# Design review of a nanobody against the molybdopterin synthase sulfur carrier subunit

The starting design was a 118-residue nanobody (VHH) modelled against the bacterial molybdopterin synthase sulfur carrier subunit, where it sat along a helix and the loop leading into it.

Target sequence: MKVRVRMFASLRERTGTSSTDAELPQEATVADLLLELQKRFPALEGCGRVAYAVNSEYAKLEHPLADGDEVALIPPVSGGMDAGNRNP

Starting design: EVQLVESGGGLVQPGRSLTLSCAASGFTVSSTLMGWYRQAPGKQRELVAAIGHVIEYYADSVKGRFTISRDNAKNSIYLQMNSLRPEDTALYYCARLPLGTDYYEHVWGQGTQVTVSS

Modelled complex:
């Protein structure tokens, strides 16, 4: 199956692209997509927290993907909690 | 409580094999992104192998020699390391991969030392 990946802000700058396609095996999830992207774009390593949206809705790693899905990778923006230290 | 416990490291001669084990508790390994990192002295930590739902990833330096696997019944992941070289010497960490993590805790194991030397 084929999904379209959209990269925003610092992720676009790190990878040099705003959009790319990824081919994934059947039953692939968001986790599988991220592994494929990390192979293709090593600069994604160390980006901190990244949110993902599948077809404009936030998703978790176990979210199943389907052919033609659009996945957005959304980096942290400036704010109080994006330094990676979270208090309860 | 989320924990990762590595085992299986040691001192081995070049060309030999080791199997690293990582037992997870507090979460299910099959529903997350799991992997093995290593850090050699004076170098940055690097991803060695990772396992998603259906895809496995290997760093080019270990491809063909290392195999990651998962045992869901034991809630564990493993790293089979064959044809070990001195350059594989490092502290090896089991990890739940942090790429876009939404957990309150970043979880690493304590690490297990692998030393490949004559």

All structures and outcomes described here came from computation, and none from experiment. Residues are numbered sequentially along each chain, with no antibody numbering scheme.

In the binder's CDR2, the backbones of His53, Val54 and Ile55 hydrogen-bonded to target Asp32, and these residues also lay against target Pro25, Ala28 and Thr29. Along the helix, binder Leu33 and Ala50 met target Leu35, and binder Tyr57 met target Lys39. Framework Tyr37 hydrogen-bonded to target Glu45. In CDR3, Leu99 rested on target Leu34, and the backbones of Leu99 and Gly100 bonded to target Tyr52.

## Variant 1: p.Tyr57Asp, p.Gly100Leu, p.Tyr103Phe and p.Tyr104Trp

These substitutions gave a predicted loss against the starting design and were dropped. The variant could not be placed confidently on the target. Aspartate may have removed the ring packing against target Lys39, or leucine may have disturbed the backbone bond to target Tyr52. Neither replaced CDR3 tyrosine had made a steady contact.

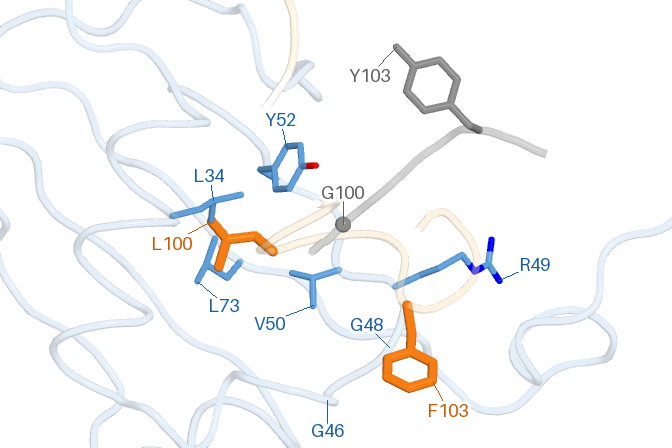
The substitutions p.Gly100Leu and p.Tyr103Phe are laid onto the earlier pose, with old side chains gray, new ones orange and target residues, including Leu34, Val50 and Tyr52, blue. Dashes in these pictures mark polar contacts in a single prediction; the text follows the consensus of the predictions, so the two can differ.

## Variant 2: p.Gly52Ala, p.Ile55Thr, p.Pro98Gln and p.Asp102Gly

A predicted gain made this variant the best design so far, and all four substitutions were carried forward. Binder Ala52 settled against target Ala31 and Asp32, where glycine had only grazed the helix. Binder Thr55 kept isoleucine's packing and backbone bond while adding a hydrogen bond to target Asp32, whose carboxylate is a natural partner for a hydroxyl. Binder Gln98 and Gly102 made only faint contact, so CDR2 seemed the likelier source of the gain, though nothing isolated it.

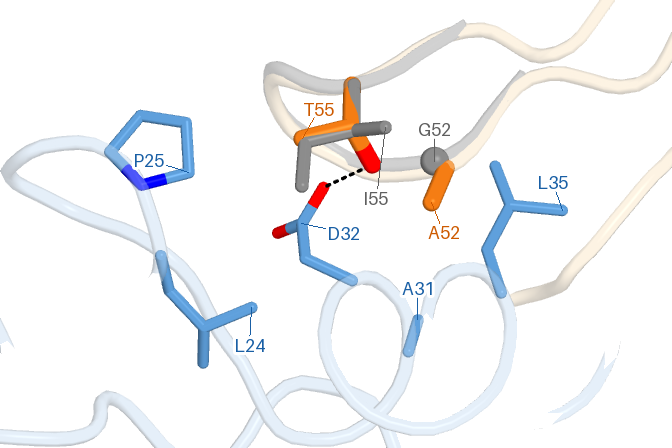
The substitutions p.Ile55Thr and p.Gly52Ala are shown with target Pro25, Ala31, Asp32 and Leu35.

## Variant 3: p.Ile51Phe, p.Ala52Lys, p.His53Lys and p.Gln98Ser

This set brought a large predicted loss, leaving variant 2 in place. No reliable pose emerged, so the new contacts were unknown. Binder Ala52 had sat directly against the target helix, and a long lysine there may have pushed the neighbouring CDR2 backbone away from target Asp32.

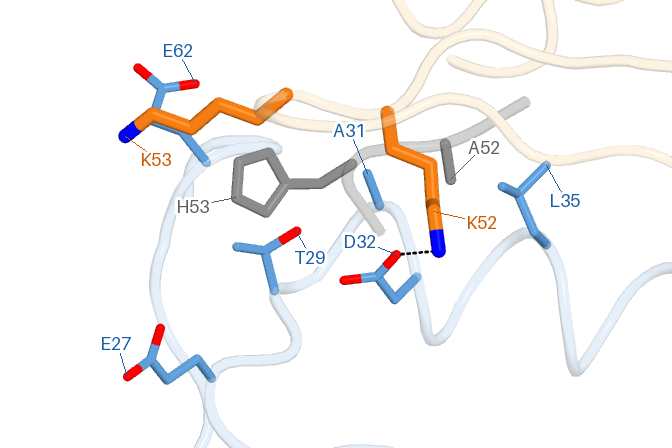
Target Thr29, Ala31, Asp32 and Leu35 are drawn around p.Ala52Lys and p.His53Lys.

## Variant 4: p.Gly100Lys and p.Thr101Gly

The pair produced a large predicted gain and was kept, giving a new best design so far. The backbone at binder position 100 exchanged its bond with target Val50 for one to target Arg49, while position 101 still only brushed that arginine. The binder also repositioned, bringing its Leu47 and Tyr57 onto target Gln38 and its Leu97 onto target Leu61. Moving the flexible glycine along by one residue may have let CDR3 adopt a shape that allowed this broader fit.

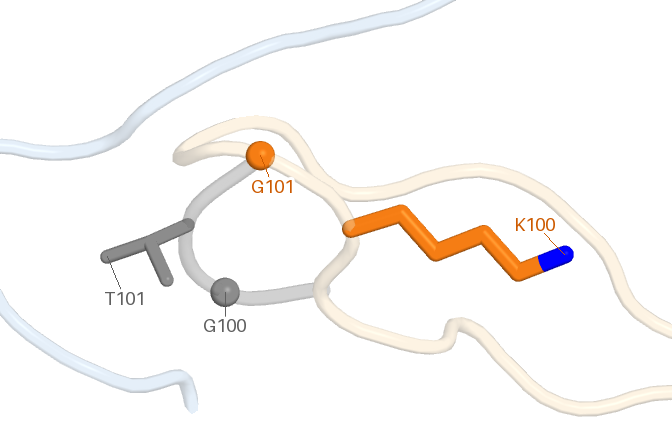
The substitutions p.Gly100Lys and p.Thr101Gly are shown with the old binder laid onto the new pose and no target residue near enough to draw.

## Variant 5: p.Ser31Ala, p.Tyr57Phe, p.Gly102Ser and p.His106Ala

The outcome was a large predicted loss relative to variant 4, and the set was discarded. Local contacts explained little: binder Phe57 still covered target Leu35, Gln38 and Lys39, and the other substituted residues made little or no contact. Elsewhere, hydrogen bonds formed to target Lys39 and Val77, but binder Leu47, Leu97 and Tyr103 came off target Gln38, Leu61 and Val50, respectively. That packing may have been worth more than the new bonds.

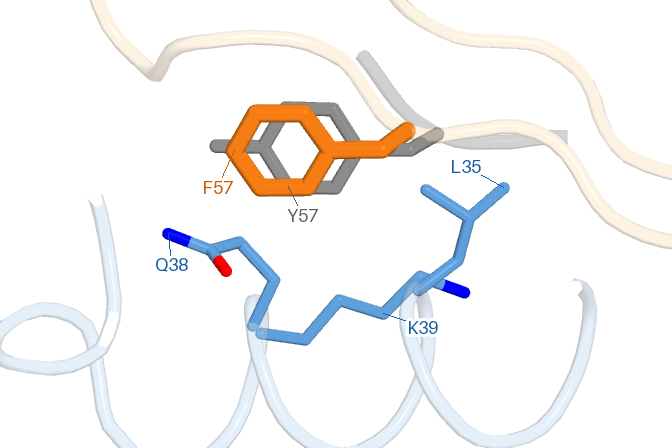
The substitution p.Tyr57Phe appears beside target Leu35, Gln38 and Lys39.

## Variant 6: p.Glu56Thr and p.Gly102Leu

Together these yielded a predicted gain, and the variant replaced variant 4 as the best design so far. Binder Gly102 had only skimmed target Ala51, whereas leucine reached target Tyr58, whose ring offers a good surface for a nonpolar side chain. Binder Thr56, like the glutamate before it, hardly met target Leu35 and Lys39. The leucine contact was the more visible explanation, although removing a charge could also have helped.

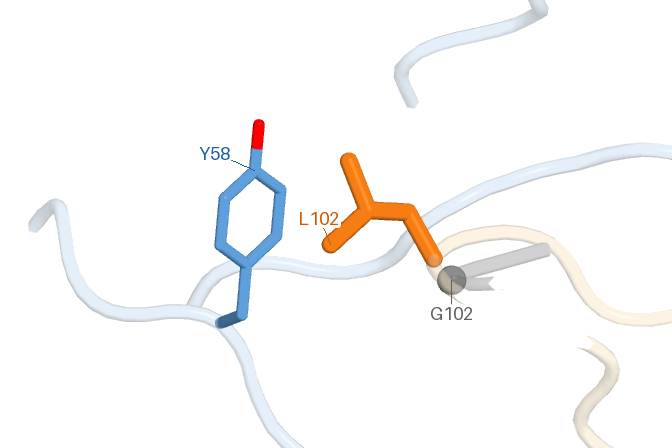
The substitution p.Gly102Leu is shown with target Tyr58.

## Variant 7: p.Leu97Met and p.Leu102Gly

A large predicted loss followed, so variant 6 was retained. Binder Met97 kept the contact with target Leu61 and added target Leu34, and binder Tyr37 engaged target Glu45. Glycine at binder position 102, however, gave up target Tyr58. This supported a role for the leucine, without excluding a cost from the more flexible methionine.

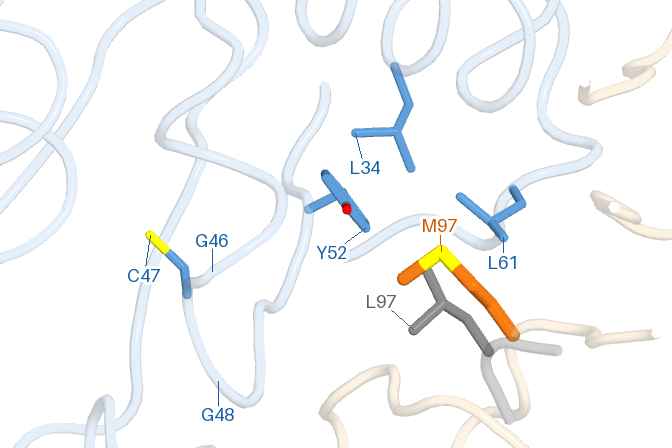
The substitution p.Leu97Met is drawn among target Leu34, Tyr52 and Leu61.

## Variant 8: p.Leu33Ile and p.Val54Leu

These conservative substitutions were set aside after a large predicted loss. Binder Ile33 added target Ala31 and Leu34 to its contacts, but binder Leu54 no longer packed against target Pro25 or Asp32, although its backbone bond survived. Binder Tyr104 also left target Lys60. The compact valine may have fitted the target's loop-to-helix junction better than the longer leucine.

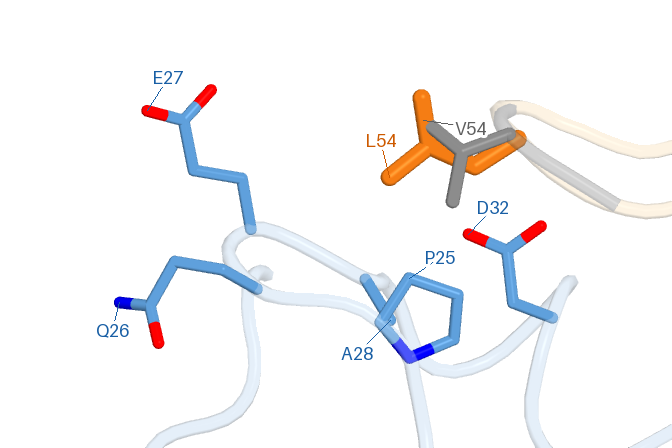
Target Pro25, Glu27, Ala28 and Asp32 are shown around p.Val54Leu.

## Variant 9: p.Thr32Ala and p.Tyr104Phe

Compared with variant 6, this pair showed a large predicted loss. Binder Tyr104 had made backbone-to-backbone bonds with target Arg49 and Val50, lain against target Tyr52, Lys60 and Leu61, and bonded through its hydroxyl to the target Leu61 backbone. Phenylalanine kept only the packing with target Tyr52 and Leu61, and binder Tyr57 and Tyr103 also lost contacts. Since binder Thr32 had scarcely touched the target, the missing hydroxyl was the likelier cause, perhaps because it had held CDR3 in position.

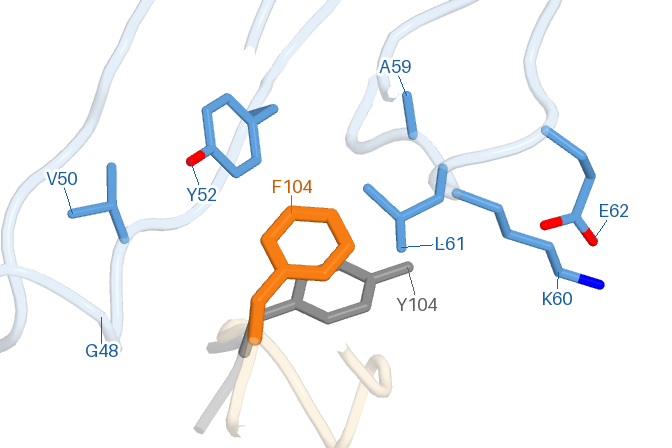
The substitution p.Tyr104Phe appears with target Val50, Tyr52, Lys60 and Leu61.

## Variant 10: p.Thr56Gln and p.Tyr103Gln

The two glutamines led to a large predicted loss and were not kept. Binder Tyr103 had covered a nonpolar patch formed by target Val50, Ala51, Pro75 and Pro76, whereas glutamine reached only target Arg49 and Pro76. A narrow polar side chain was probably a poor replacement for the ring there. A new backbone bond from binder Gln56 to target Lys39 did not make up the difference.

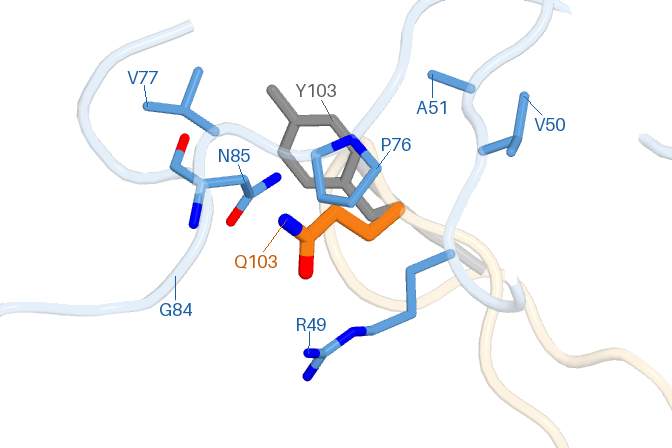
The substitution p.Tyr103Gln is shown near target Arg49, Val50, Ala51 and Pro76.

## Variant 11: p.Tyr103Trp and p.Tyr104Leu

Replacing both tyrosines caused a large predicted loss against variant 6. Binder Trp103 retained the whole nonpolar patch and added target Arg49. Binder Leu104 stayed against target Tyr52 and Leu61 but lacked tyrosine's hydrogen bonds and its contact with target Lys60. As with phenylalanine, this suggested that nonpolar bulk alone was insufficient at position 104.

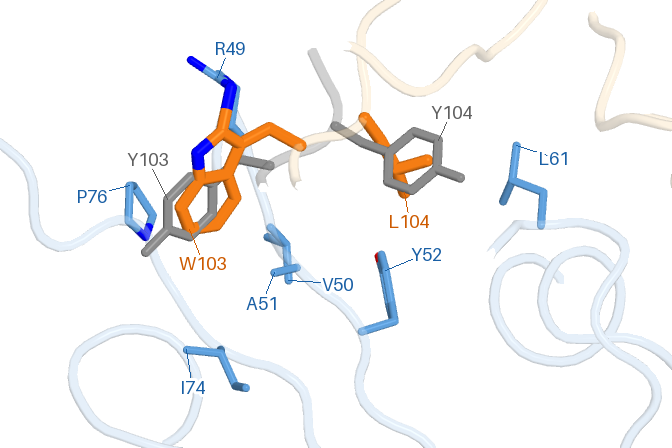
The substitutions p.Tyr103Trp and p.Tyr104Leu are drawn with target Arg49, Val50, Tyr52, Leu61 and Pro76.

## Variant 12: p.His53Gln and p.Tyr104Ser

This variant registered a large predicted loss and was dropped. Binder Gln53 preserved histidine's contacts and added a bond to the target Glu27 backbone, but binder Ser104 merely grazed target Arg49. The pose changed, and binder Leu47, Tyr57 and Leu97 each lost packing. Serine has a hydroxyl, but was presumably too short to put it where tyrosine had.

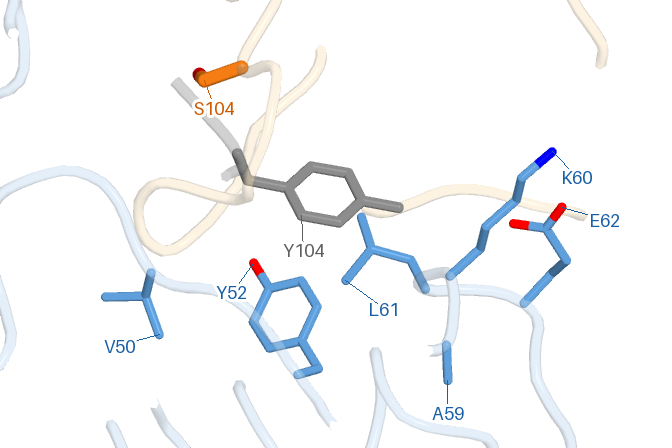
Target Val50, Tyr52, Lys60 and Leu61 accompany p.Tyr104Ser in this view.

## Variant 13: p.Tyr57Leu and p.Tyr103Ile

Exchanging these rings for aliphatic side chains gave a predicted loss, and variant 6 stood. Binder Leu57 kept the same partners on the target helix. Binder Ile103 held most of its patch, trading target Pro75 for Arg49, while binder Leu47 left target Gln38. Preserving nonpolar contact may have limited the damage, although the flat rings apparently fitted better.

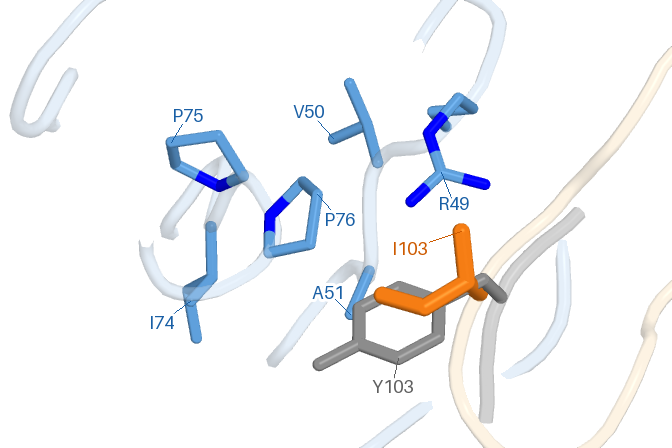
The substitution p.Tyr103Ile is shown with target Arg49, Val50, Ala51, Pro75 and Pro76.

## Variant 14: p.Leu33Gly, p.Ile51Met, p.Leu102Phe and p.Tyr103His

A large predicted loss ruled out this combination. Glycine at binder position 33 gave up target Leu35 and Leu61, and binder Met51 remained marginal. In an altered pose, binder Phe102 lay among target Leu34, Leu37, Leu44, Val50 and Leu73, while binder His103 moved to target Cys47 and Gly48. The new hydrophobic contacts apparently could not repay the lost packing on the helix, target Tyr58 and the proline patch.

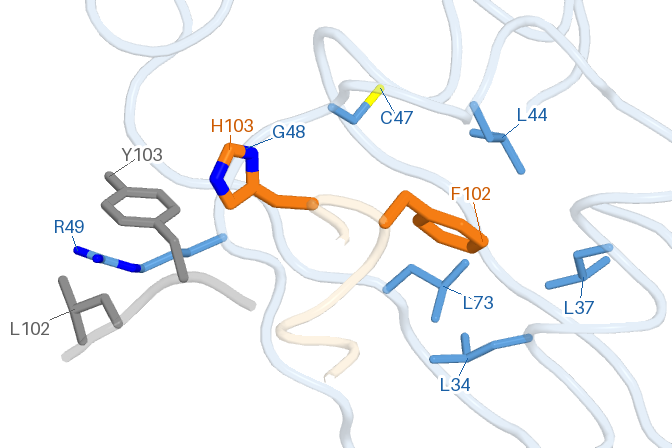
With the old binder laid onto the new pose, p.Leu102Phe and p.Tyr103His appear near target Leu34, Leu37, Leu44, Cys47 and Gly48.

## Variant 15: p.Thr32Ser, p.His53Arg, p.Leu102Gly and p.Tyr104Ile

These four amounted to a large predicted loss against variant 6. Binder Arg53 kept histidine's contacts and also engaged target Glu27, while binder Ser32 made no steady contact. In CDR3, Gly102 lost target Tyr58, and Ile104 had only a backbone bond with target Gly48 in place of tyrosine's network. The binder shifted, plausibly because both CDR3 footholds had gone at once.

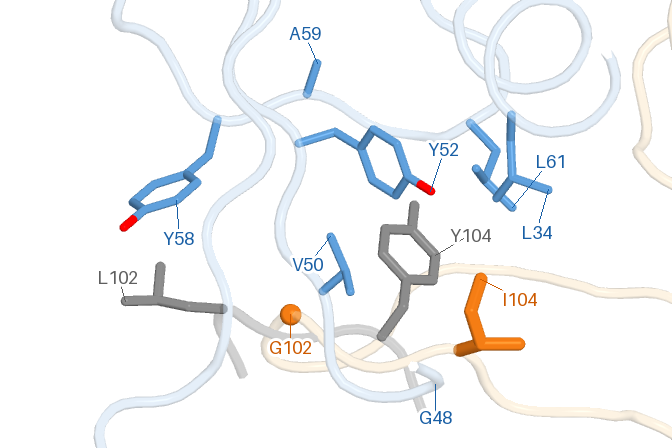
The substitutions p.Tyr104Ile and p.Leu102Gly are shown with target Gly48, Tyr52, Tyr58 and Leu61.

## Variant 16: p.Leu102Trp and p.Tyr103Met

The pair incurred a large predicted loss and was not carried forward. Binder Trp102 kept target Tyr58 and extended to target Ala51 and Ile74. Binder Met103, however, left the nonpolar patch for target Arg49 alone, and binder Tyr104 lost target Lys60. Extra bulk at position 102 seemed unable to stand in for a ring at 103.

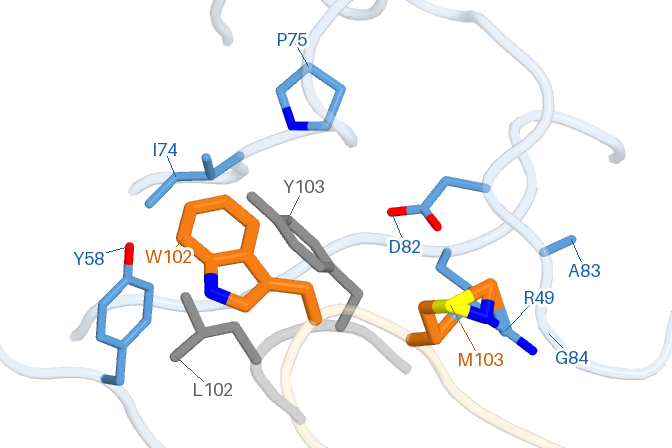
Target Arg49, Tyr58, Ile74 and Pro75 are drawn with p.Tyr103Met and p.Leu102Trp.

## Variant 17: p.Thr32Asn, p.Ala52Gly, p.Lys100Met and p.Tyr104Asp

The result was a large predicted loss, leaving variant 6 in place. Binder Asn32 stayed peripheral, Gly52 loosened its contact with the helix, and Asp104 exchanged tyrosine's network for a backbone bond to target Arg86. Binder Lys100 had no steady contact in variant 6, but methionine reached the hydrophobic cluster around target Leu37, Leu44 and Leu73. As in variant 14, reaching that cluster came with a changed pose and lost packing elsewhere, which probably outweighed it.

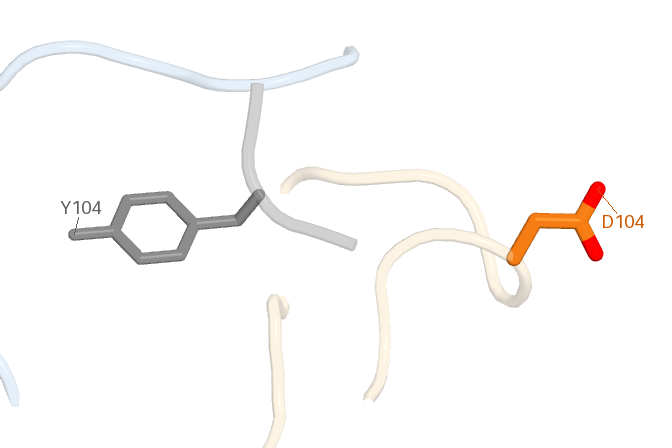
The substitution p.Tyr104Asp is shown with the old binder laid onto the new pose and no target residue within drawing range.

## Variant 18: p.Thr32Asn, p.His53Arg, p.Tyr103Thr and p.Tyr104Ile

This set was rejected on a large predicted loss. Binder Arg53 maintained the backbone bond to target Asp32, and binder Asn32 had no steady partner. Binder Thr103 and Ile104 only brushed target Arg49 and Leu34, respectively, and the pose moved, taking binder Leu47 and Leu97 off their partners. These short, branched side chains probably could not span the surfaces the tyrosines had covered.

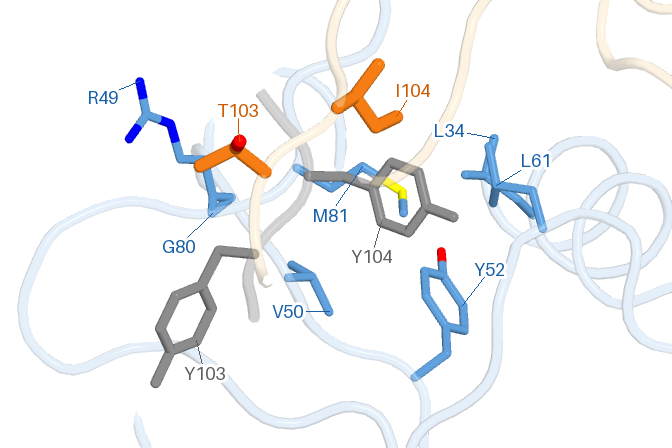
The substitutions p.Tyr104Ile and p.Tyr103Thr appear with target Leu34, Arg49, Tyr52 and Leu61.

## Variant 19: p.Ser31Asn and p.Ala52Met

Against variant 6, these gave a large predicted loss. The complex could not be modelled with confidence. Binder Ser31 had hardly touched target Glu62, whereas binder Ala52 had fitted against target Ala31, Asp32 and Leu35. Together with the lysine in variant 3, this suggested too little room for a long side chain at position 52.

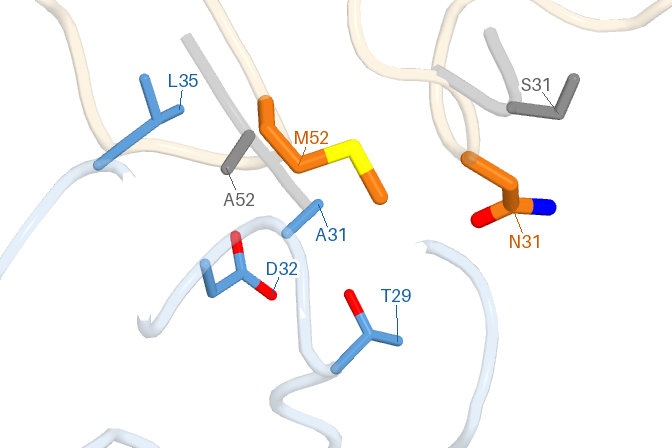
The substitutions p.Ala52Met and p.Ser31Asn are drawn with target Thr29, Ala31, Asp32 and Leu35.

## The final design and what the target favored

Variant 6 was the best design overall, with a confidently modelled interface and a large predicted gain over the start. It carried p.Gly52Ala, p.Ile55Thr, p.Glu56Thr, p.Pro98Gln, p.Gly100Lys, p.Thr101Gly and, by way of glycine, p.Asp102Leu.

Final design: EVQLVESGGGLVQPGRSLTLSCAASGFTVSSTLMGWYRQAPGKQRELVAAIAHVTTYYADSVKGRFTISRDNAKNSIYLQMNSLRPEDTALYYCARLQLKGLYYEHVWGQGTQVTVSS

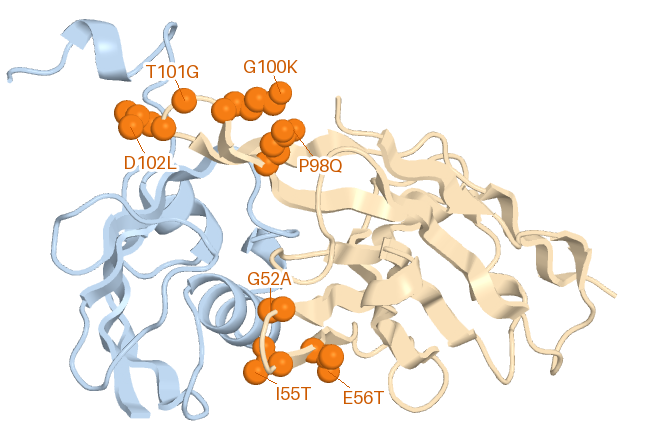
The whole final complex is shown with the target pale blue, the binder pale orange and the side chains that differ from the start as orange spheres.

Every variant combined substitutions, so preferences at single positions remained inferences. Around target Asp32, the predictions favored a compact CDR2, with backbone bonds from binder positions 53 to 55, a small alanine at 52, valine at 54 and a threonine hydroxyl at 55. Binder Leu33, Leu47, Ala50 and Tyr57 covered the helix at target Leu35, Gln38 and Lys39.

In CDR3, the predictions favored Tyr104, with its ring against target Tyr52, Lys60 and Leu61 and its hydroxyl bonded to the target backbone. They also favored an aromatic ring at binder position 103 for target Val50, Ala51, Pro75 and Pro76, and leucines at binder positions 97 and 102 for target Leu61 and Tyr58. Binder Lys100 and Gly101 seemed best kept as a pair, probably for loop shape.

The predictions disfavored variants that put a long side chain at binder position 52, returned 102 to glycine, or replaced tyrosine at 57, 103 or 104. New contacts, even extensive hydrophobic ones, brought no predicted gain when the established packing on the target's helix and strands was given up with them.